The target was a Rieske domain-containing protein from Nitrososphaerota.

Target sequence: MKTSLKENDVKEGKLVKVGIDKKSIVLTRVTGKLYAMDSVCSHKGGPLEQGKLEGYNLICPWHGGHFDIRNAKASPSTHWVTDLHSYPVSVDSADGKISVDTG

Starting antibody Fv, numbered sequentially along each chain: VH: EVQLVESGGGLVQPGGSLRLSCAASGYTSDDLIIHWVRQAPGKGLEWIGGILFDDGDTIFSPKFKGRFTISADTSKNTAYLQMNSLRAEDTAVYYCARNPWFAGFRYWGQGTLVTVSS VL: DIQMTQSPSSLSASVGDRVTITCRASSSEVFNLLHWYQQKPGKAPKLLIYSASTLQSGVPSRFSGSRSGTDFTLTISSLQPEDFATYYCQQDYYYFTFGQGTKVEIK

This is the structural model for those sequences.
Amino acid sequence: MKTSLKENDVKEGKLVKVGIDKKSIVLTRVTGKLYAMDSVCSHKGGPLEQGKLEGYNLICPWHGGHFDIRNAKASPSTHWVTDLHSYPVSVDSADGKISVDTG
Amino acid sequence: EVQLVESGGGLVQPGGSLRLSCAASGYTSDDLIIHWVRQAPGKGLEWIGGILFDDGDTIFSPKFKGRFTISADTSKNTAYLQMNSLRAEDTAVYYCARNPWFAGFRYWGQGTLVTVSS
Amino acid sequence: DIQMTQSPSSLSASVGDRVTITCRASSSEVFNLLHWYQQKPGKAPKLLIYSASTLQSGVPSRFSGSRSGTDFTLTISSLQPEDFATYYCQQDYYYFTFGQGTKVEIK
Repeated sequence: MKTSLKENDVKEGKLVKVGIDKKSIVLTRVTGKLYAMDSVCSHKGGPLEQGKLEGYNLICPWHGGHFDIRNAKASPSTHWVTDLHSYPVSVDSADGKISVDTG
Repeated sequence: EVQLVESGGGLVQPGGSLRLSCAASGYTSDDLIIHWVRQAPGKGLEWIGGILFDDGDTIFSPKFKGRFTISADTSKNTAYLQMNSLRAEDTAVYYCARNPWFAGFRYWGQGTLVTVSS
Repeated sequence: DIQMTQSPSSLSASVGDRVTITCRASSSEVFNLLHWYQQKPGKAPKLLIYSASTLQSGVPSRFSGSRSGTDFTLTISSLQPEDFATYYCQQDYYYFTFGQGTKVEIK
């Protein structure tokens, strides 16, 4: 699904929430590459887009659940969270808009 | 502002039990983990574990898993560290601490001394 | 598990000296999830630097932190009398692991 965001609207290390196909998704950029995963924490529904990103480690602002932004896998060390979903991201060469493949 | 006050330390014989308390104030549901960290005399800091205040889930250092238990009473805003079958090597100052948003242990109590000796 | 190896274990320095303490993480996944503490005898640790290089509020600017890969450095640019203490690094990427500490003593 195409978003209204252009590639440069998602800055390095910044977390941007979008709604796509009934999903709440967080977008970010790490070392120039775009990543997308679910934005709702699997523990208590915390807003991951308001969290902290350190390297590839996305940290929920409520209870500090750790997710790997590359694959949305939960860290075993924060066992109260479970795996979320990651989504492929592409950029349309014609208009520079970001698309997220939600299946 | 966040305040943490430990209590319950003291002298206990080997094999004994002790429950430490950490009374917390100054925070709401958005910083819900109380951690326990200990320090043996002349030694370094050692993280024991913590508890998520709102649902009672615990996290433990692999070293301490199964040795101690951590619980909470949310009506008293208090966390507990239960220590059983104590040994001399458990002699330490025990701190409670908070690490909001995984940005370092910013808030510490004053510590409570546990001495395990005959 | 992630181990944090501090060096040196102790050092002697004079007021005005530049002091450098290092901490090596056993995993590159730590990134900036490393913090520095100062502890004086009989007191709780005090957070100095968080997220590798961010100075905690109220901490003097002579303290600084940096990261190069898995190597983390705490620097005191001009040692003051109140800086004689033990310093710890600590990671929170995977559980919470402290380094063994570096004692800074008066020469």

All structures and outcomes here reflect what was computed for the interface, and none was measured in a lab.

The first design carried heavy-chain I59Q, at a CDR-H2 isoleucine that lay against target W80. The predicted verdict was sharply reduced binding. No reliable pose emerged, perhaps because a polar amide covers an indole ring less well than a branched hydrocarbon does.

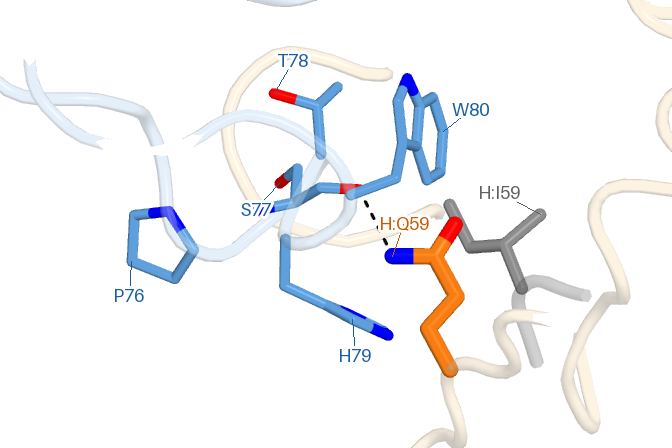
Heavy-chain I59Q near target H79 and W80, with the old side chain gray, the new one orange and target residues blue. Only one of the repeated predictions is pictured each time, with dashes for its possible hydrogen bonds; the text goes by what most predictions agree on, which may be fewer bonds.

Light-chain S51T changed a CDR-L2 serine that hydrogen-bonded to target K52. Predicted association was strongly disfavored relative to the reference, still the starting design. The binder could not be placed with confidence. Threonine keeps the hydroxyl, so its extra methyl may have crowded the site or misdirected the bond.

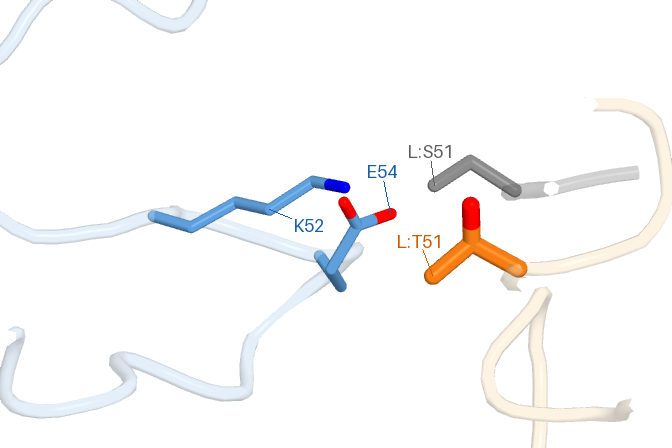
Light-chain S51T with target K52 and E54.

Light-chain Y93W+Y94L came next, in CDR-L3. Y93 had rested on target N57 and made a backbone hydrogen bond to target H66, while Y94 touched target S77. This binder was predicted to bind far more weakly than the reference. Its pose was uncertain, and neither substitution could be blamed individually.

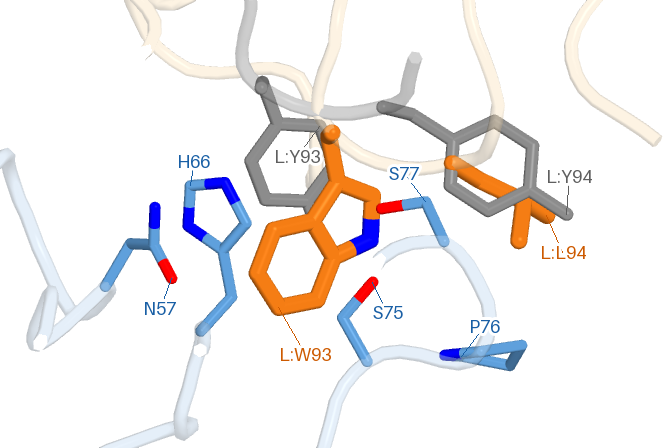
Light-chain Y93W+Y94L near target N57, H66 and S77.

Light-chain Y93V altered only the tyrosine beside target N57 and H66. There was reason to expect much weaker binding, and no dependable pose was found. Valine can still form a backbone hydrogen bond, so the loss probably reflected the missing tyrosine side chain or a change in loop shape.

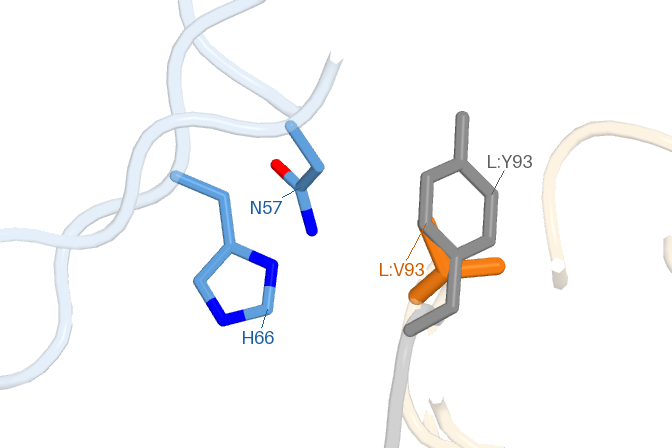
Light-chain Y93V with target N57 and H66.

Light-chain S51Y returned to the serine bonded to target K52. The mutation was predicted to weaken binding greatly, and the complex had no settled arrangement. Together with the threonine result, this suggested that a hydroxyl was useful here only on a very small side chain.

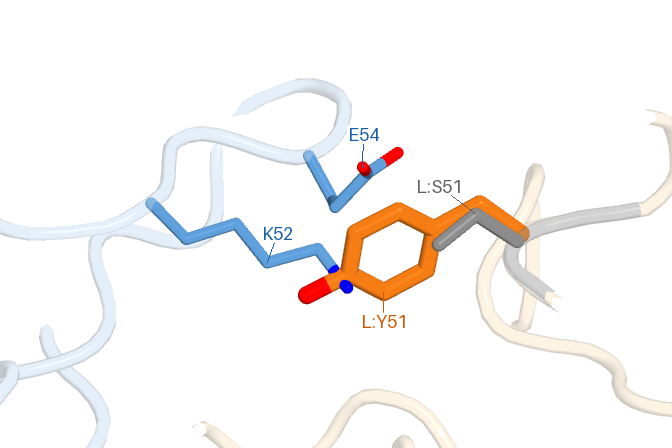
Light-chain S51Y laid onto the earlier design's pose, with target K52 and E54.

Heavy-chain F102E replaced a CDR-H3 ring lying against target G64 and H66. The modelled interaction lost much of its strength against the reference, leaving no trustworthy contacts. Exchanging an aromatic surface for a carboxylate, which is costly to shield from water, was a plausible cause.

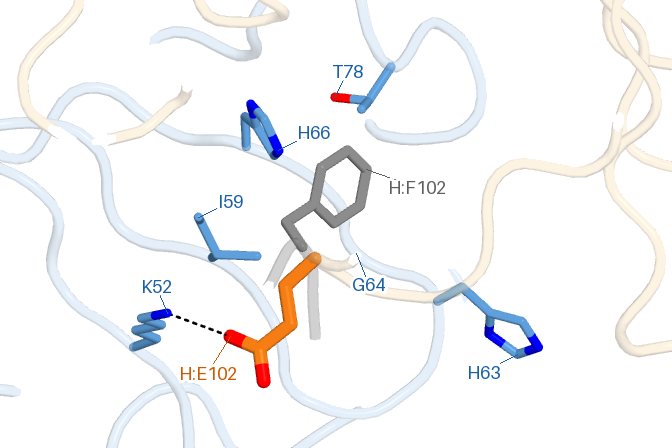
Heavy-chain F102E near target I59, G64 and H66.

Heavy-chain D30G was paired with light-chain L33F. D30 had only grazed target W62, whereas L33 sat against target E54 and I59. The predicted verdict was greatly reduced binding, without a reliable pose. Phenylalanine may have been too bulky, or glycine may have loosened CDR-H1, but the pair did not distinguish these explanations.

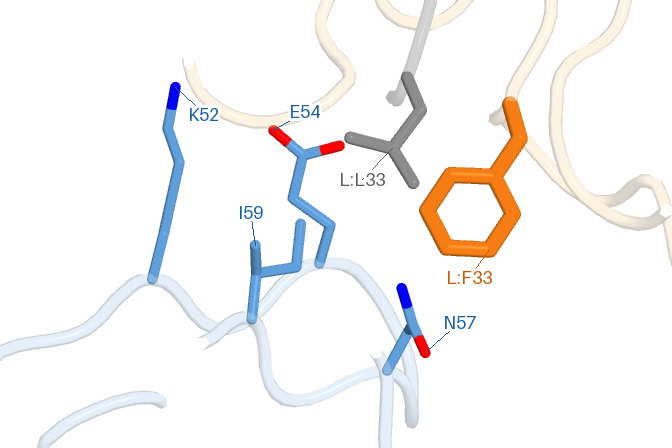
Light-chain L33F with target K52, E54, N57 and I59.

Heavy-chain L52F+F102G changed the leucine touching target H63 and W80 and the ring touching target G64 and H66. Computed association was heavily disfavored relative to the reference. The placement was uncertain, and either added bulk in CDR-H2 or lost surface in CDR-H3 could have been responsible.

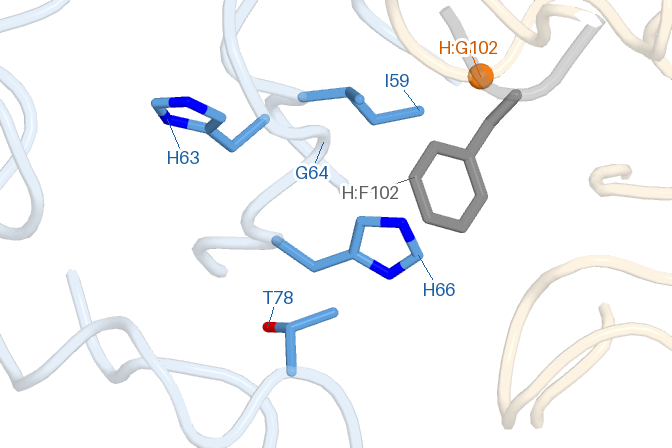
Heavy-chain F102G near target I59, G64 and H66.

Heavy-chain F102W was evaluated with light-chain Y95H. The old residues had contacted target G64 and H66, and target S77, respectively. This binder was expected to bind far more weakly than the reference. Both positions stayed aromatic, yet no convincing pose resulted, and the two effects could not be separated.

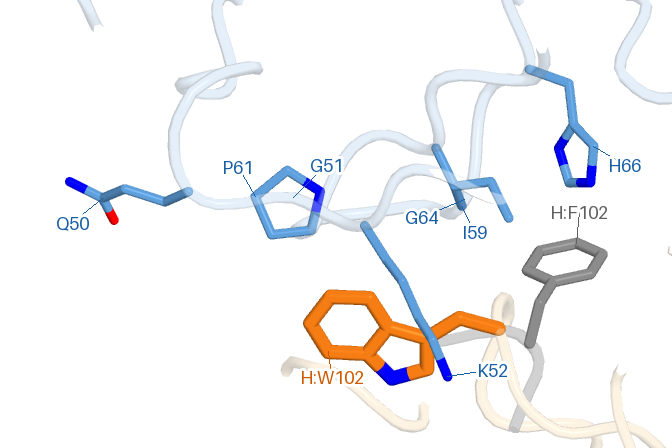
Heavy-chain F102W near target K52, I59, G64 and H66.

Heavy-chain L52F was then tested alone, at the leucine against target H63 and W80. The prediction pointed to much weaker binding, with no well-defined pose. This mutation was thus damaging even without heavy-chain F102G, probably because a rigid phenyl ring fitted poorly beside the two target rings.

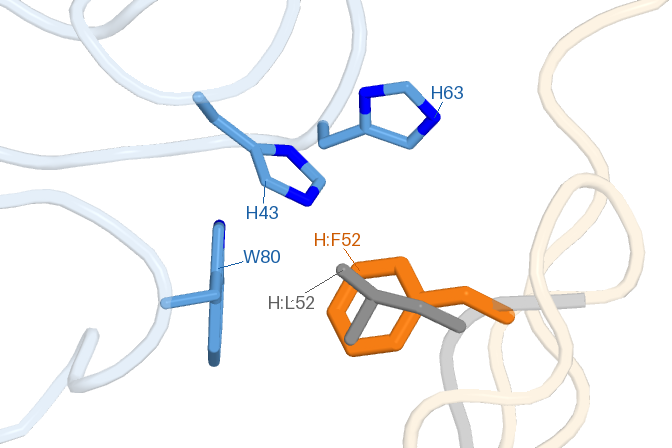
Heavy-chain L52F with target H43, H63 and W80.

Light-chain L33S shortened the CDR-L1 leucine that lay on target E54 and I59. The mutation was predicted to improve binding, and this design became the reference. Serine only brushed target E54, so added contact did not explain the gain. A small polar residue may have suited the carboxylate better than a hydrophobic one, consistent with the earlier loss in the design containing light-chain L33F.

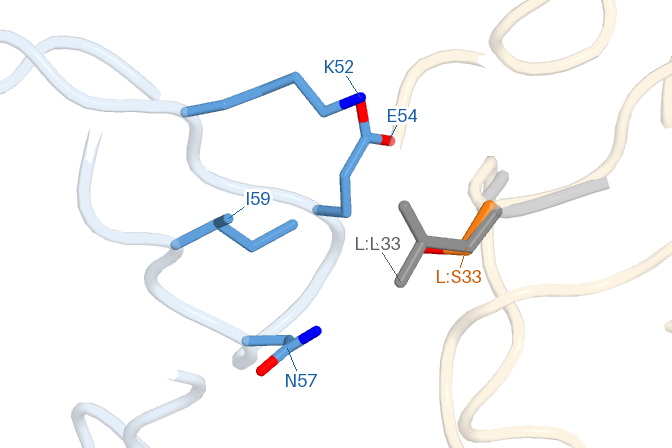
Light-chain L33S with target K52, E54, N57 and I59.

Heavy-chain W101P, added to that reference, replaced a CDR-H3 tryptophan resting on target P61. The modelled interaction gained strength, and the mutation was carried forward. Proline still touched target P61, while neighboring heavy-chain F102 left target G64 and reached target G51, K52 and C60. Heavy-chain D54 lost its close packing with target H63, as did light-chain F31 with target Y56. The compact, constrained proline probably helped by reseating the loop and its phenylalanine.

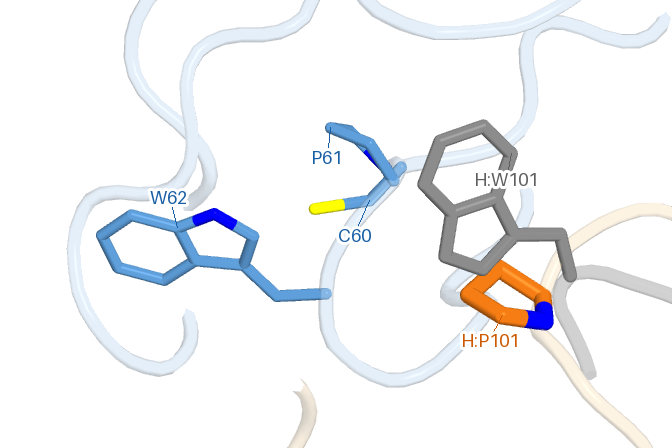
Heavy-chain W101P with target C60, P61 and W62.

Light-chain Y95D changed a CDR-L3 tyrosine lying against target S77. The predicted verdict was steeply reduced binding, and the pose became unreliable. A short, charged side chain probably could not supply the tyrosine's broad surface. The result also made light-chain Y95H a plausible culprit in the earlier pair.

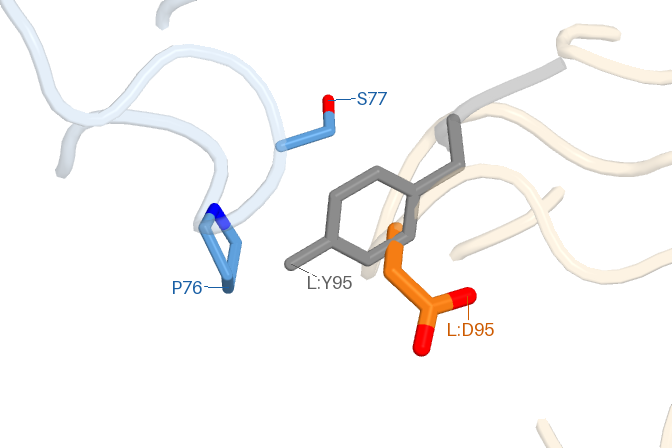
Light-chain Y95D with target P76 and S77.

Heavy-chain F102W was next combined with light-chain Y94S. By now F102 touched target G51, K52, I59, C60 and P61, and Y94 still lay on target S77. Predicted association was about on par with the reference, so neither mutation was kept. Tryptophan held the same contacts except target C60, and serine only skimmed target S77. Both appeared tolerable in this background, although opposing effects could have cancelled.

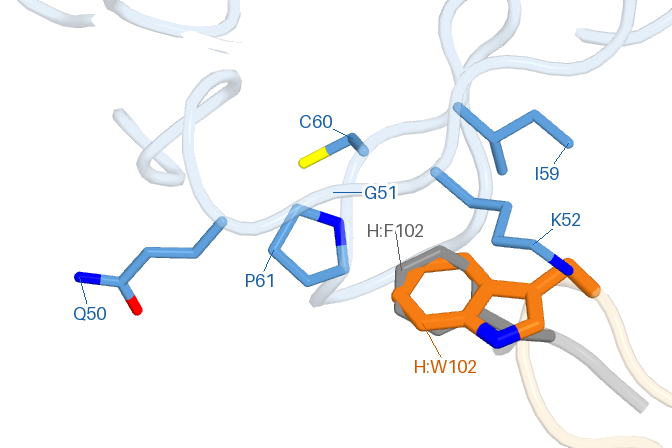
Heavy-chain F102W near target G51, K52, I59 and P61.

Heavy-chain D31Y+P100R changed two residues that had no consistent contact with the target. This binder was predicted to bind more strongly and became the reference. Y31 settled against target W62 and H63, while R100 made no steady contact. Heavy-chain D54 regained its packing with target H63, heavy-chain P101 reached target G64, and heavy-chain F102 lost target C60. The new aromatic contact was an attractive explanation, but R100 could have helped by reshaping CDR-H3, and neither was tested alone.

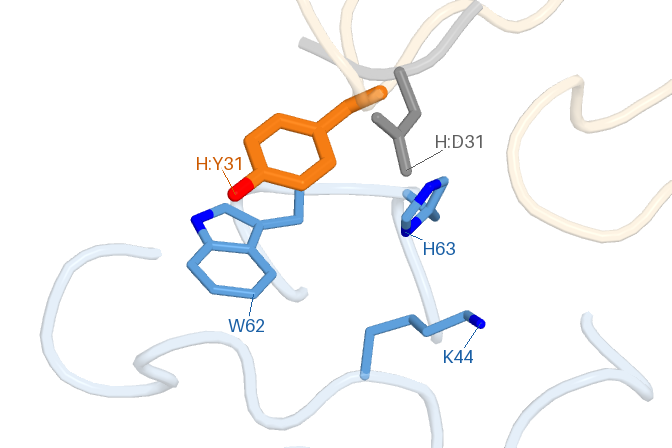
Heavy-chain D31Y with target K44, W62 and H63.

Light-chain D92Y replaced a CDR-L3 aspartate that made only glancing contact with target H66. There was reason to expect stronger binding, and the mutation joined the reference. Tyrosine hydrogen-bonded to target E54 and lay against both it and target I59. Light-chain S33 also gained a hydrogen bond to target E54, light-chain F31 recovered target Y56, and heavy-chain P101 shifted from target P61 to H63. Tyrosine likely suited this mixed patch by offering a hydroxyl to the carboxylate and a ring to the isoleucine, while removing a negative charge.

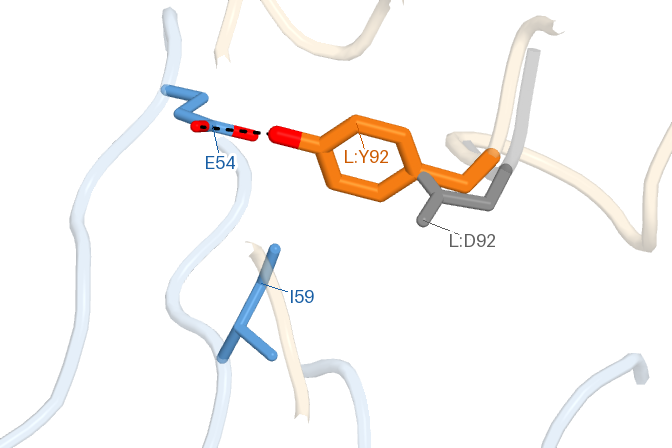
Light-chain D92Y with target E54 and I59.

Heavy-chain P101M changed the proline now resting on target H63 and G64. The mutation was predicted to weaken binding and was not kept. Methionine touched target P61 instead, and light-chain Y92 lost its contact with target I59. Since proline had outperformed both tryptophan and methionine, its small size or backbone constraint probably mattered more than hydrophobic bulk.

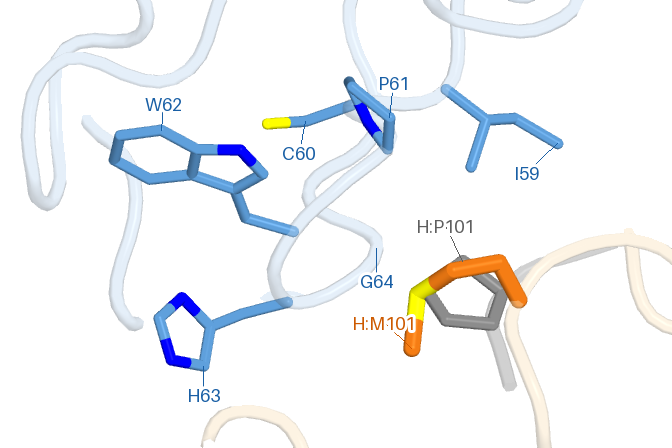
Heavy-chain P101M near target P61, H63 and G64.

The best design overall carried heavy-chain D31Y+P100R+W101P and light-chain L33S+D92Y. It was predicted to bind far better than the starting design, with a confidently modelled interface.

Final sequence: VH: EVQLVESGGGLVQPGGSLRLSCAASGYTSDYLIIHWVRQAPGKGLEWIGGILFDDGDTIFSPKFKGRFTISADTSKNTAYLQMNSLRAEDTAVYYCARNRPFAGFRYWGQGTLVTVSS VL: DIQMTQSPSSLSASVGDRVTITCRASSSEVFNSLHWYQQKPGKAPKLLIYSASTLQSGVPSRFSGSRSGTDFTLTISSLQPEDFATYYCQQYYYYFTFGQGTKVEIK

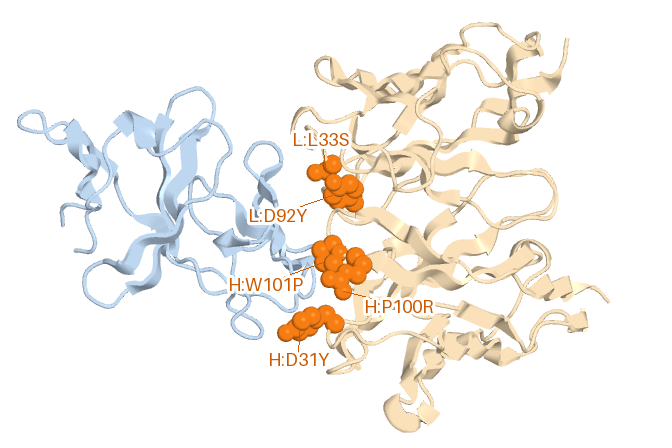
The final complex, with the target pale blue, the binder pale orange and side chains that differ from the start as orange spheres.

For this target, the predictions favored nonpolar and aromatic cover around target W62, H63 and W80. Heavy-chain L52 and I59 supplied aliphatic surfaces, and heavy-chain Y31, introduced together with R100, added a ring. Heavy-chain D54 and D55 hydrogen-bonded to target H63 and H43, though neither was varied. In CDR-H3, the predictions favored compact proline at heavy-chain 101, followed by an aromatic residue against target G51, K52, I59 and P61.

Around target K52 and E54, they favored hydroxyl groups on side chains of suitable size: serine at light-chain 33 and 51, and tyrosine at light-chain 92. Tyrosine was also preferred at light-chain 93, beside target N57, and at light-chain 95, beside target S77, while light-chain 94 appeared more permissive. The changes to avoid, by these predictions, were extra bulk at light-chain 51 or heavy-chain 52 and 101, glutamine at heavy-chain 59, valine at light-chain 93, and acidic residues in place of the rings at heavy-chain 102 or light-chain 95.